The target is a non-specific protein-tyrosine kinase from Alkalibaculum bacchi.

Target sequence: MKKNTKKSRVNDALIAHTDPKAIVSEAFRNMRTNVHYSNVDKELKVIQVTSTQQGEGKSTITANYATTLAQSGKRVLIIDCDLRRPNIHKVFGMPNVNGLINVLMRESELDRSIKYTKVEGVFVLVAGPVPPNPSEMLESKRMDEIIGVASENFDIILLDSPPVLPVTDALIISKYTEGTIVVIALEETQKEALKKTIESLENVGANIIGTVVNKANIKKGHYGYGGYSYKYAYKE

Starting nanobody, numbered sequentially along the chain: QVQLQESGGGLVQAGGSLRLSCAASGNISSILIMGWYRQAPGKEREFVAAILRSGYPYYADSVKGRFTISRDNAKNTVYLQMNSLKPEDTAVYYCASGGRRYWGQGTQVTVSS

All structures and changes in binding here are computed, not measured.

Step 1 swaps the binder's leucine 52 to asparagine, serine 54 to histidine and arginine 100 to serine. The variant's predicted binding underperforms the starting design. Originally, Leu52 rests against target Ile114, Ser54 hydrogen-bonds to target Asp111, and Arg100 forms a salt bridge with target Asp155. The variant cannot be placed reliably, so its contacts are unknown. The starting sequence remains the working design.

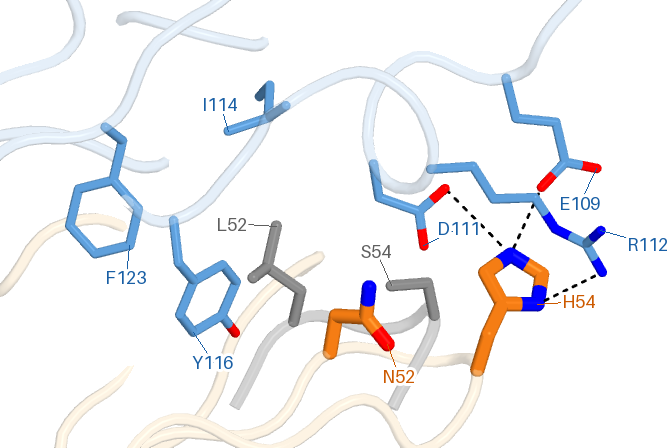
Serine 54 to histidine and leucine 52 to asparagine, old side chains gray and new ones orange, with target residues including Asp111 and Ile114 in blue. Each close-up shows one of several predicted models, with close polar atoms joined by dashes; the text follows the consensus of the predictions, so the two can differ.

Step 2 swaps leucine 32 to isoleucine in CDR1. This leaves the predicted interaction about as strong. Both isomers touch target Leu110, Asp111 and Asn153, and contact with target Val149 passes to binder Ser30, so much the same surface seems covered. Leu32 stays.

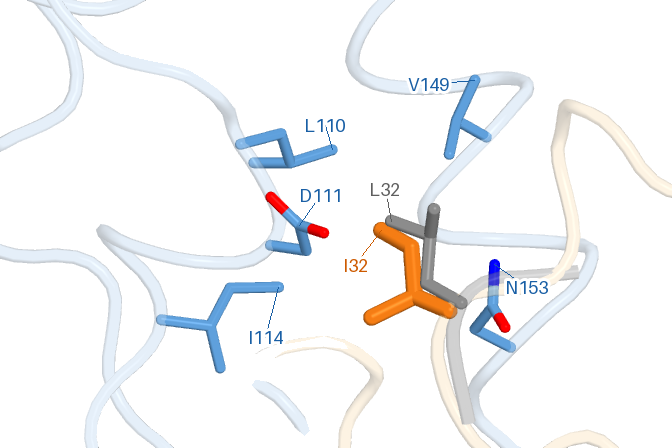
Leucine 32 to isoleucine, with target Leu110, Asp111, Val149 and Asn153.

Step 3 swaps serine 30 to arginine in CDR1. For this binder, the swap is predicted to help binding. Serine offers only a backbone hydrogen bond to target Asn153. Arginine keeps it, lies along target Val149 and Glu152, and forms a salt bridge with that glutamate. Its reach and positive charge probably explain the gain, and Arg30 joins the working design.

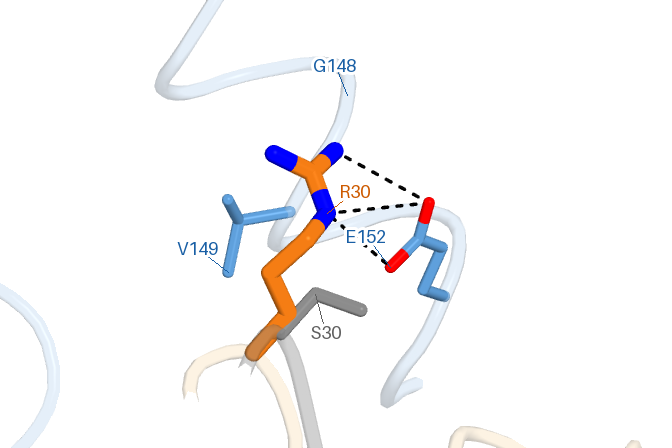
Serine 30 to arginine, with target Gly148, Val149 and Glu152.

Step 4 swaps arginine 30 to glutamate, isoleucine 31 to valine and tyrosine 56 to aspartate. The modelled interface is plausibly far less stable. Glu30 loses arginine's packing and salt bridge, and brings negative charge toward target Glu152. Position 31 remains peripheral, while Asp56 gains a salt bridge to target Lys115. The charge reversal is a likely cause, though it is not isolated. All three swaps are dropped.

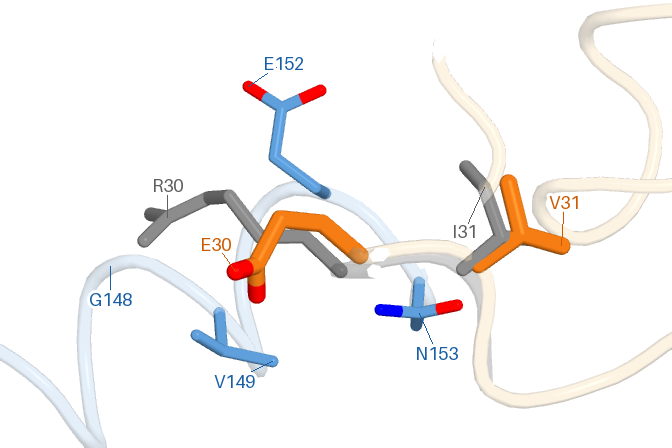
Arginine 30 to glutamate and isoleucine 31 to valine, with target Val149, Glu152 and Asn153.

Step 5 swaps proline 57 to threonine in CDR2 and arginine 101 to lysine in CDR3. In the computed complex, the variant binds more favorably than the working design. The old residues only graze target Tyr116 and Glu152, and the new ones make no lasting contact, so direct contacts do not explain the gain. It may be indirect: binder Tyr58 gains a hydrogen bond to target Arg75, and binder Ile33 settles against target Asn153. Both swaps are kept.

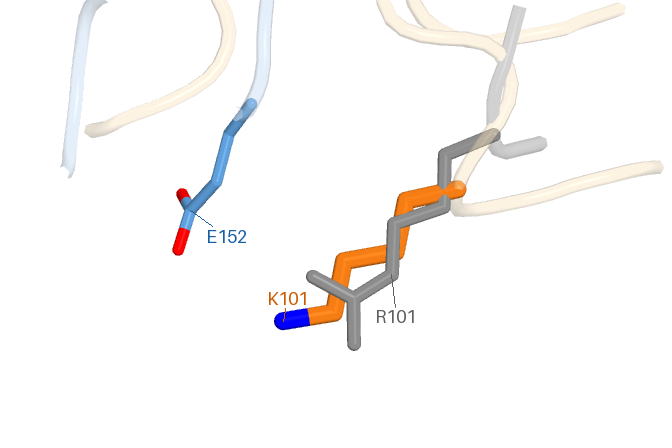
Arginine 101 to lysine, with target Glu152.

Step 6 swaps arginine 100 to threonine in CDR3. With it in the sequence, affinity is expected to be lower. Threonine hydrogen-bonds to target Asp155 through backbone and side chain, and removes a positive charge near target Lys74. That apparently does not repay the lost salt bridge to Asp155. The working design keeps Arg100.

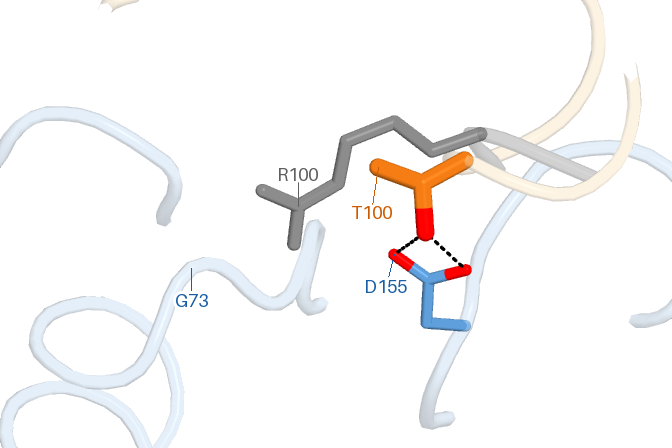
Arginine 100 to threonine, with target Gly73 and Asp155 and the old binder overlaid on the new pose.

Step 7 swaps isoleucine 33 to leucine, tyrosine 56 to serine and arginine 100 to threonine. The variant's predicted binding far outperforms the working design. Ile33 lies against target Arg75, Asn153 and Phe154, whereas Leu33 meets target Phe123 and Phe154, a natural setting for a hydrophobic side chain. Ser56 trades ring packing for a backbone hydrogen bond to target Tyr116, and Thr100 again hydrogen-bonds to target Asp155. Binder Phe47 and Leu52 also gain packing, although binder Arg53 loses its salt bridge to target Asp111. Since Thr100 alone was unfavorable, the gain probably comes from the other swaps or the combination. All three carry forward.

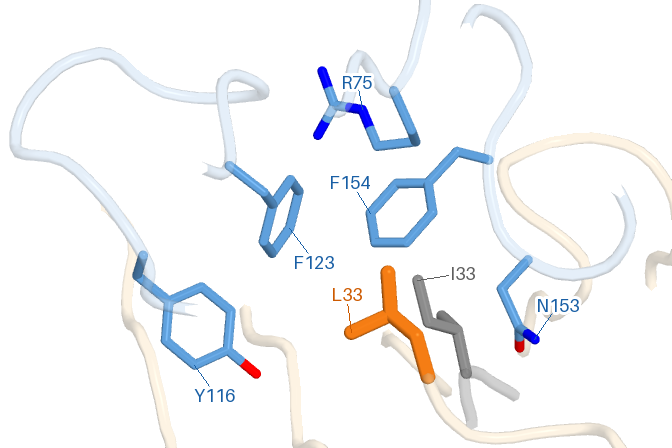
Isoleucine 33 to leucine, with target Arg75, Phe123, Asn153 and Phe154.

Step 8 swaps glycine 99 to isoleucine in CDR3. This greatly weakens the predicted interaction. The backbone hydrogen bond at position 99 shifts from target Asn153 to Glu152, and binder Thr100 loses its backbone bond to target Asp155. A branched side chain seems to push the loop out of alignment. Gly99 stays.

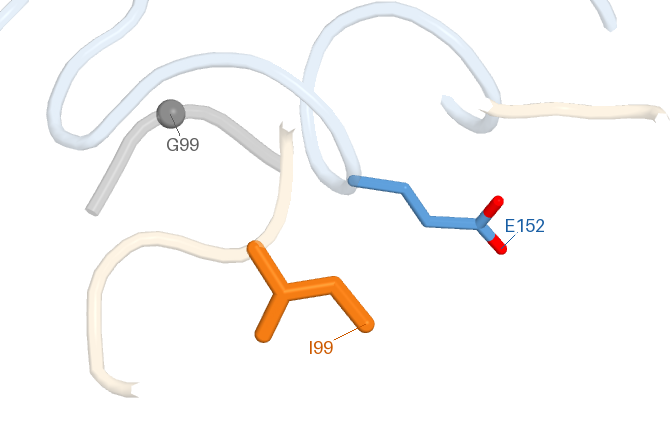
Glycine 99 to isoleucine, with target Glu152 and the old binder overlaid on the new pose.

Step 9 swaps leucine 33 to threonine and glycine 98 to alanine. The pair is predicted to hinder binding severely. No dependable pose emerges, so any explanation is tentative. Small, polar threonine may suit target Phe123 and Phe154 poorly, and alanine may crowd the place where Gly98 skims target Glu152 through Asp155. Neither swap is kept.

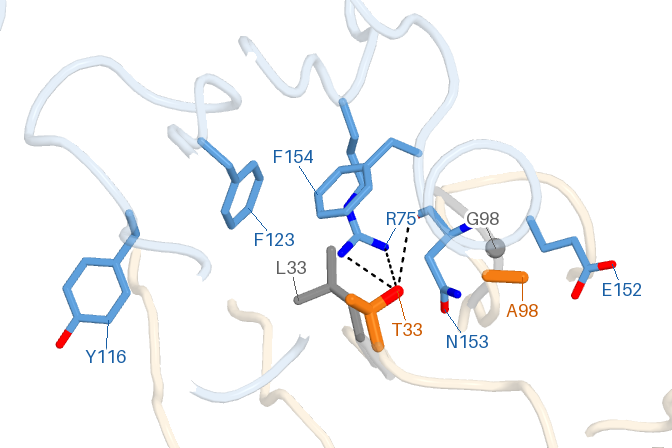
Leucine 33 to threonine and glycine 98 to alanine, with target Phe123, Asn153 and Phe154.

Step 10 swaps glycine 99 to arginine. The resulting interface is predicted to be much less stable. Arginine touches target Lys45, Glu152 and Phe154, but puts like charge beside the lysine. Backbone pairing again moves from target Asn153 to Glu152, and binder Leu33 leaves target Phe123. As with isoleucine, displacement of the loop is the likely problem. The swap is dropped.

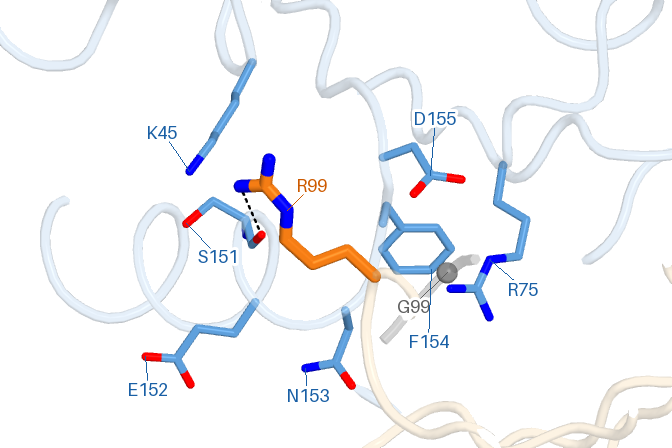
Glycine 99 to arginine, with target Lys45, Glu152, Asn153 and Phe154.

Step 11 swaps glycine 99 to alanine. In the modelled complex, the variant binds far less favorably than the working design. Alanine touches target Phe154, but the backbone bonds from position 99 to target Asn153 and from Thr100 to target Asp155 disappear. Even a methyl group is costly, suggesting that this position needs glycine's small size or backbone freedom. Gly99 is retained.

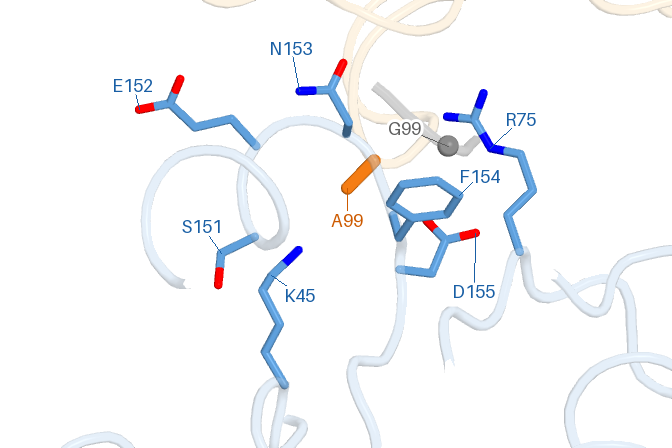
Glycine 99 to alanine, with target Asn153, Phe154 and Asp155.

Step 12 swaps isoleucine 51 to valine in CDR2. With valine in place, expected affinity is essentially unchanged. Either residue only brushes target Tyr116, so trimming a carbon probably removes little. Ile51 stays.

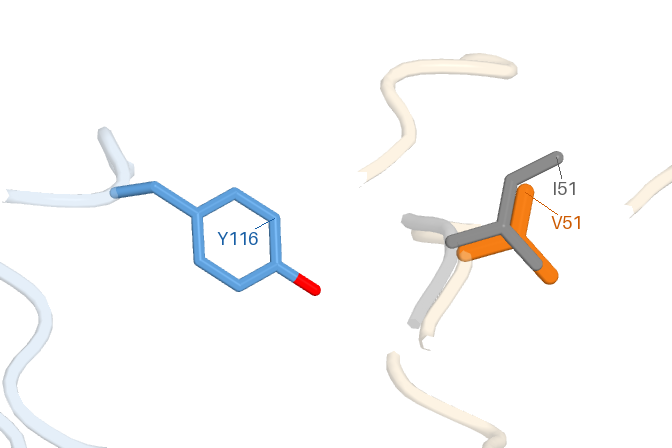
Isoleucine 51 to valine, with target Tyr116.

Step 13 swaps leucine 32 to valine. The variant's predicted binding parallels the working design. The shorter side chain loses target Leu110 and Val149, while the backbone bond to target Asn153 survives. A regained salt bridge from binder Arg53 to target Asp111 may compensate. The swap is not kept.

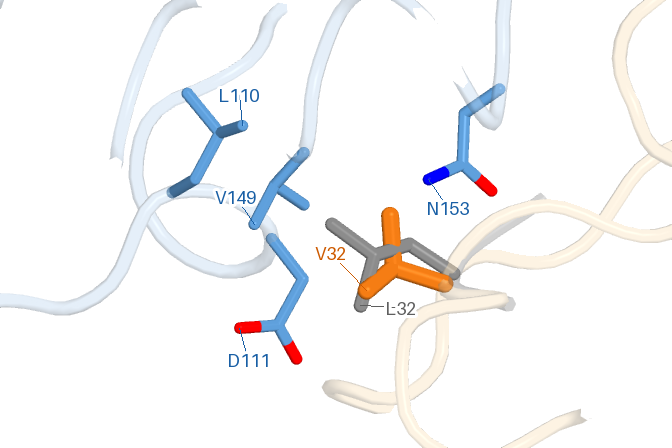
Leucine 32 to valine, with target Leu110, Asp111, Val149 and Asn153.

Step 14 swaps threonine 57 to valine. This leaves the computed interaction largely alone. Both residues sit at the fringe of target Tyr116, so the hydroxyl appears to matter little. Thr57 remains.

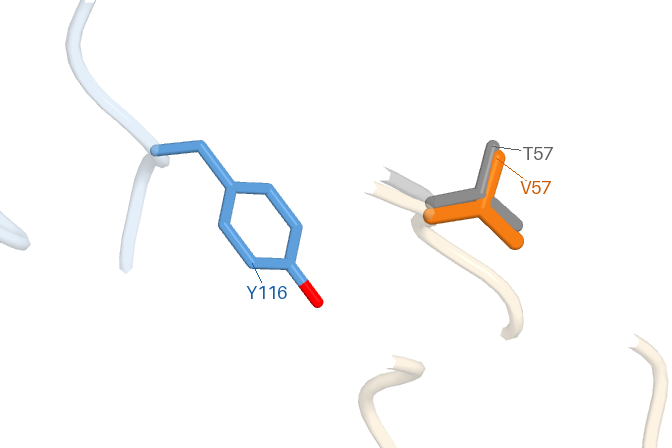
Threonine 57 to valine, with target Tyr116.

Step 15 swaps isoleucine 51 to tryptophan, serine 56 to threonine and threonine 100 to tryptophan. Together they are predicted to hinder binding greatly, and the variant's placement is uncertain. Trp100 may disrupt threonine's hydrogen bonds to target Asp155, while added bulk at 51 or 56 could disturb CDR2 beside target Tyr116. These effects cannot be separated, and all three swaps are dropped.

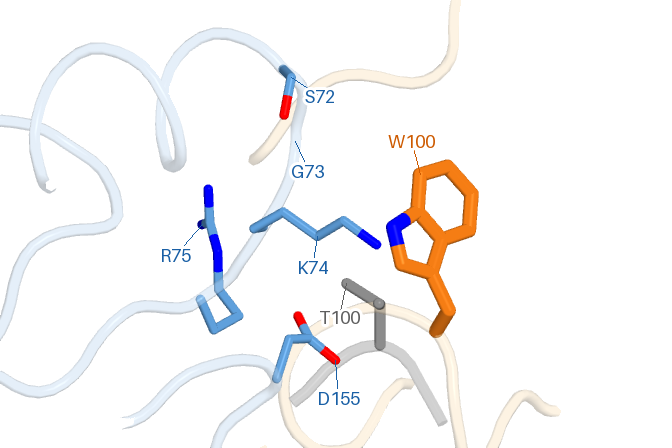
Threonine 100 to tryptophan, with target Lys74, Arg75 and Asp155 and the variant overlaid on the earlier pose.

Step 16 swaps leucine 32 to isoleucine and tyrosine 58 to glutamate. The modelled interface is plausibly as stable as before. Ile32 reproduces leucine's contacts. Glu58, like tyrosine, lies against target Tyr116 and Glu120, and adds a hydrogen bond to the backbone of target Gly121. Binder Ser54 loses a bond to target Asp111, perhaps offsetting this. Neither swap is kept.

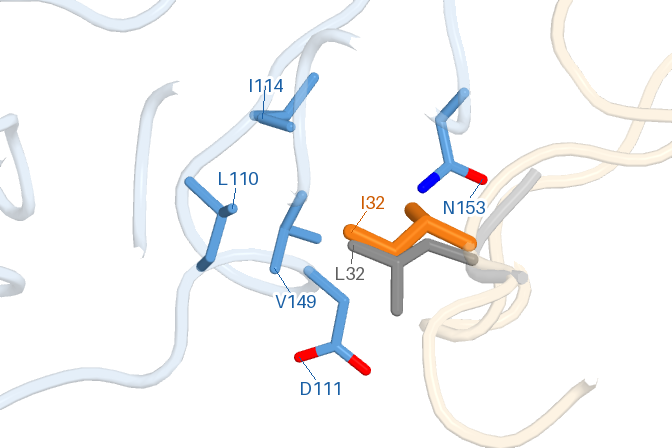
Leucine 32 to isoleucine, with target Leu110, Asp111, Val149 and Asn153.

The best design is that of step 7, carrying Arg30, Leu33, Ser56, Thr57, Thr100 and Lys101. Its interface is confidently modelled, and its predicted binding is far better than at the start.

Final sequence: QVQLQESGGGLVQAGGSLRLSCAASGNISRILLMGWYRQAPGKEREFVAAILRSGSTYYADSVKGRFTISRDNAKNTVYLQMNSLKPEDTAVYYCASGGTKYWGQGTQVTVSS

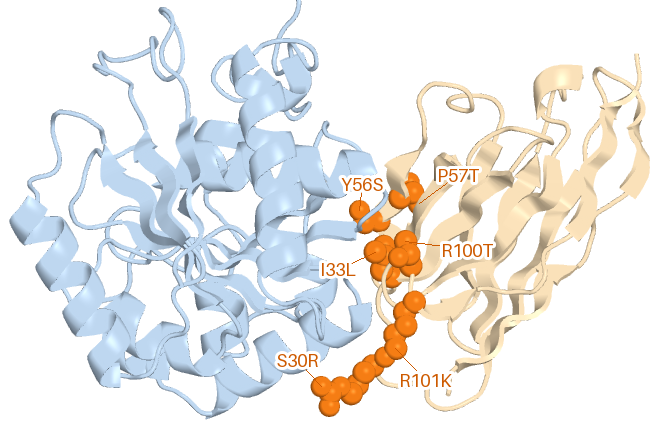
The final complex, target pale blue and binder pale orange, with side chains that differ from the start as orange spheres.

The predictions favor a binder that holds target Glu152 through Asp155 with both CDR1 and CDR3. In CDR1, that means a long, positive side chain at 30 for target Glu152, an aliphatic one at 32, where leucine, isoleucine and valine all serve, and probably leucine at 33 against target Phe123 and Phe154. In CDR3, they favor glycine at 99 for backbone pairing with target Asn153, and a polar partner at 100 for target Asp155, though threonine is favored only alongside Leu33 and Ser56.

CDR2 completes the modelled interface, with hydrophobic Leu52 on target Ile114 and Ser54 and Ser56 hydrogen-bonding to target Asp111 and Tyr116. Binder positions 51 and 57 tolerate conservative swaps. The clearest thing to avoid is a side chain at 99. Combined swaps also argue, less directly, against negative charge at 30, a small polar residue at 33 and tryptophan at 51 or 100.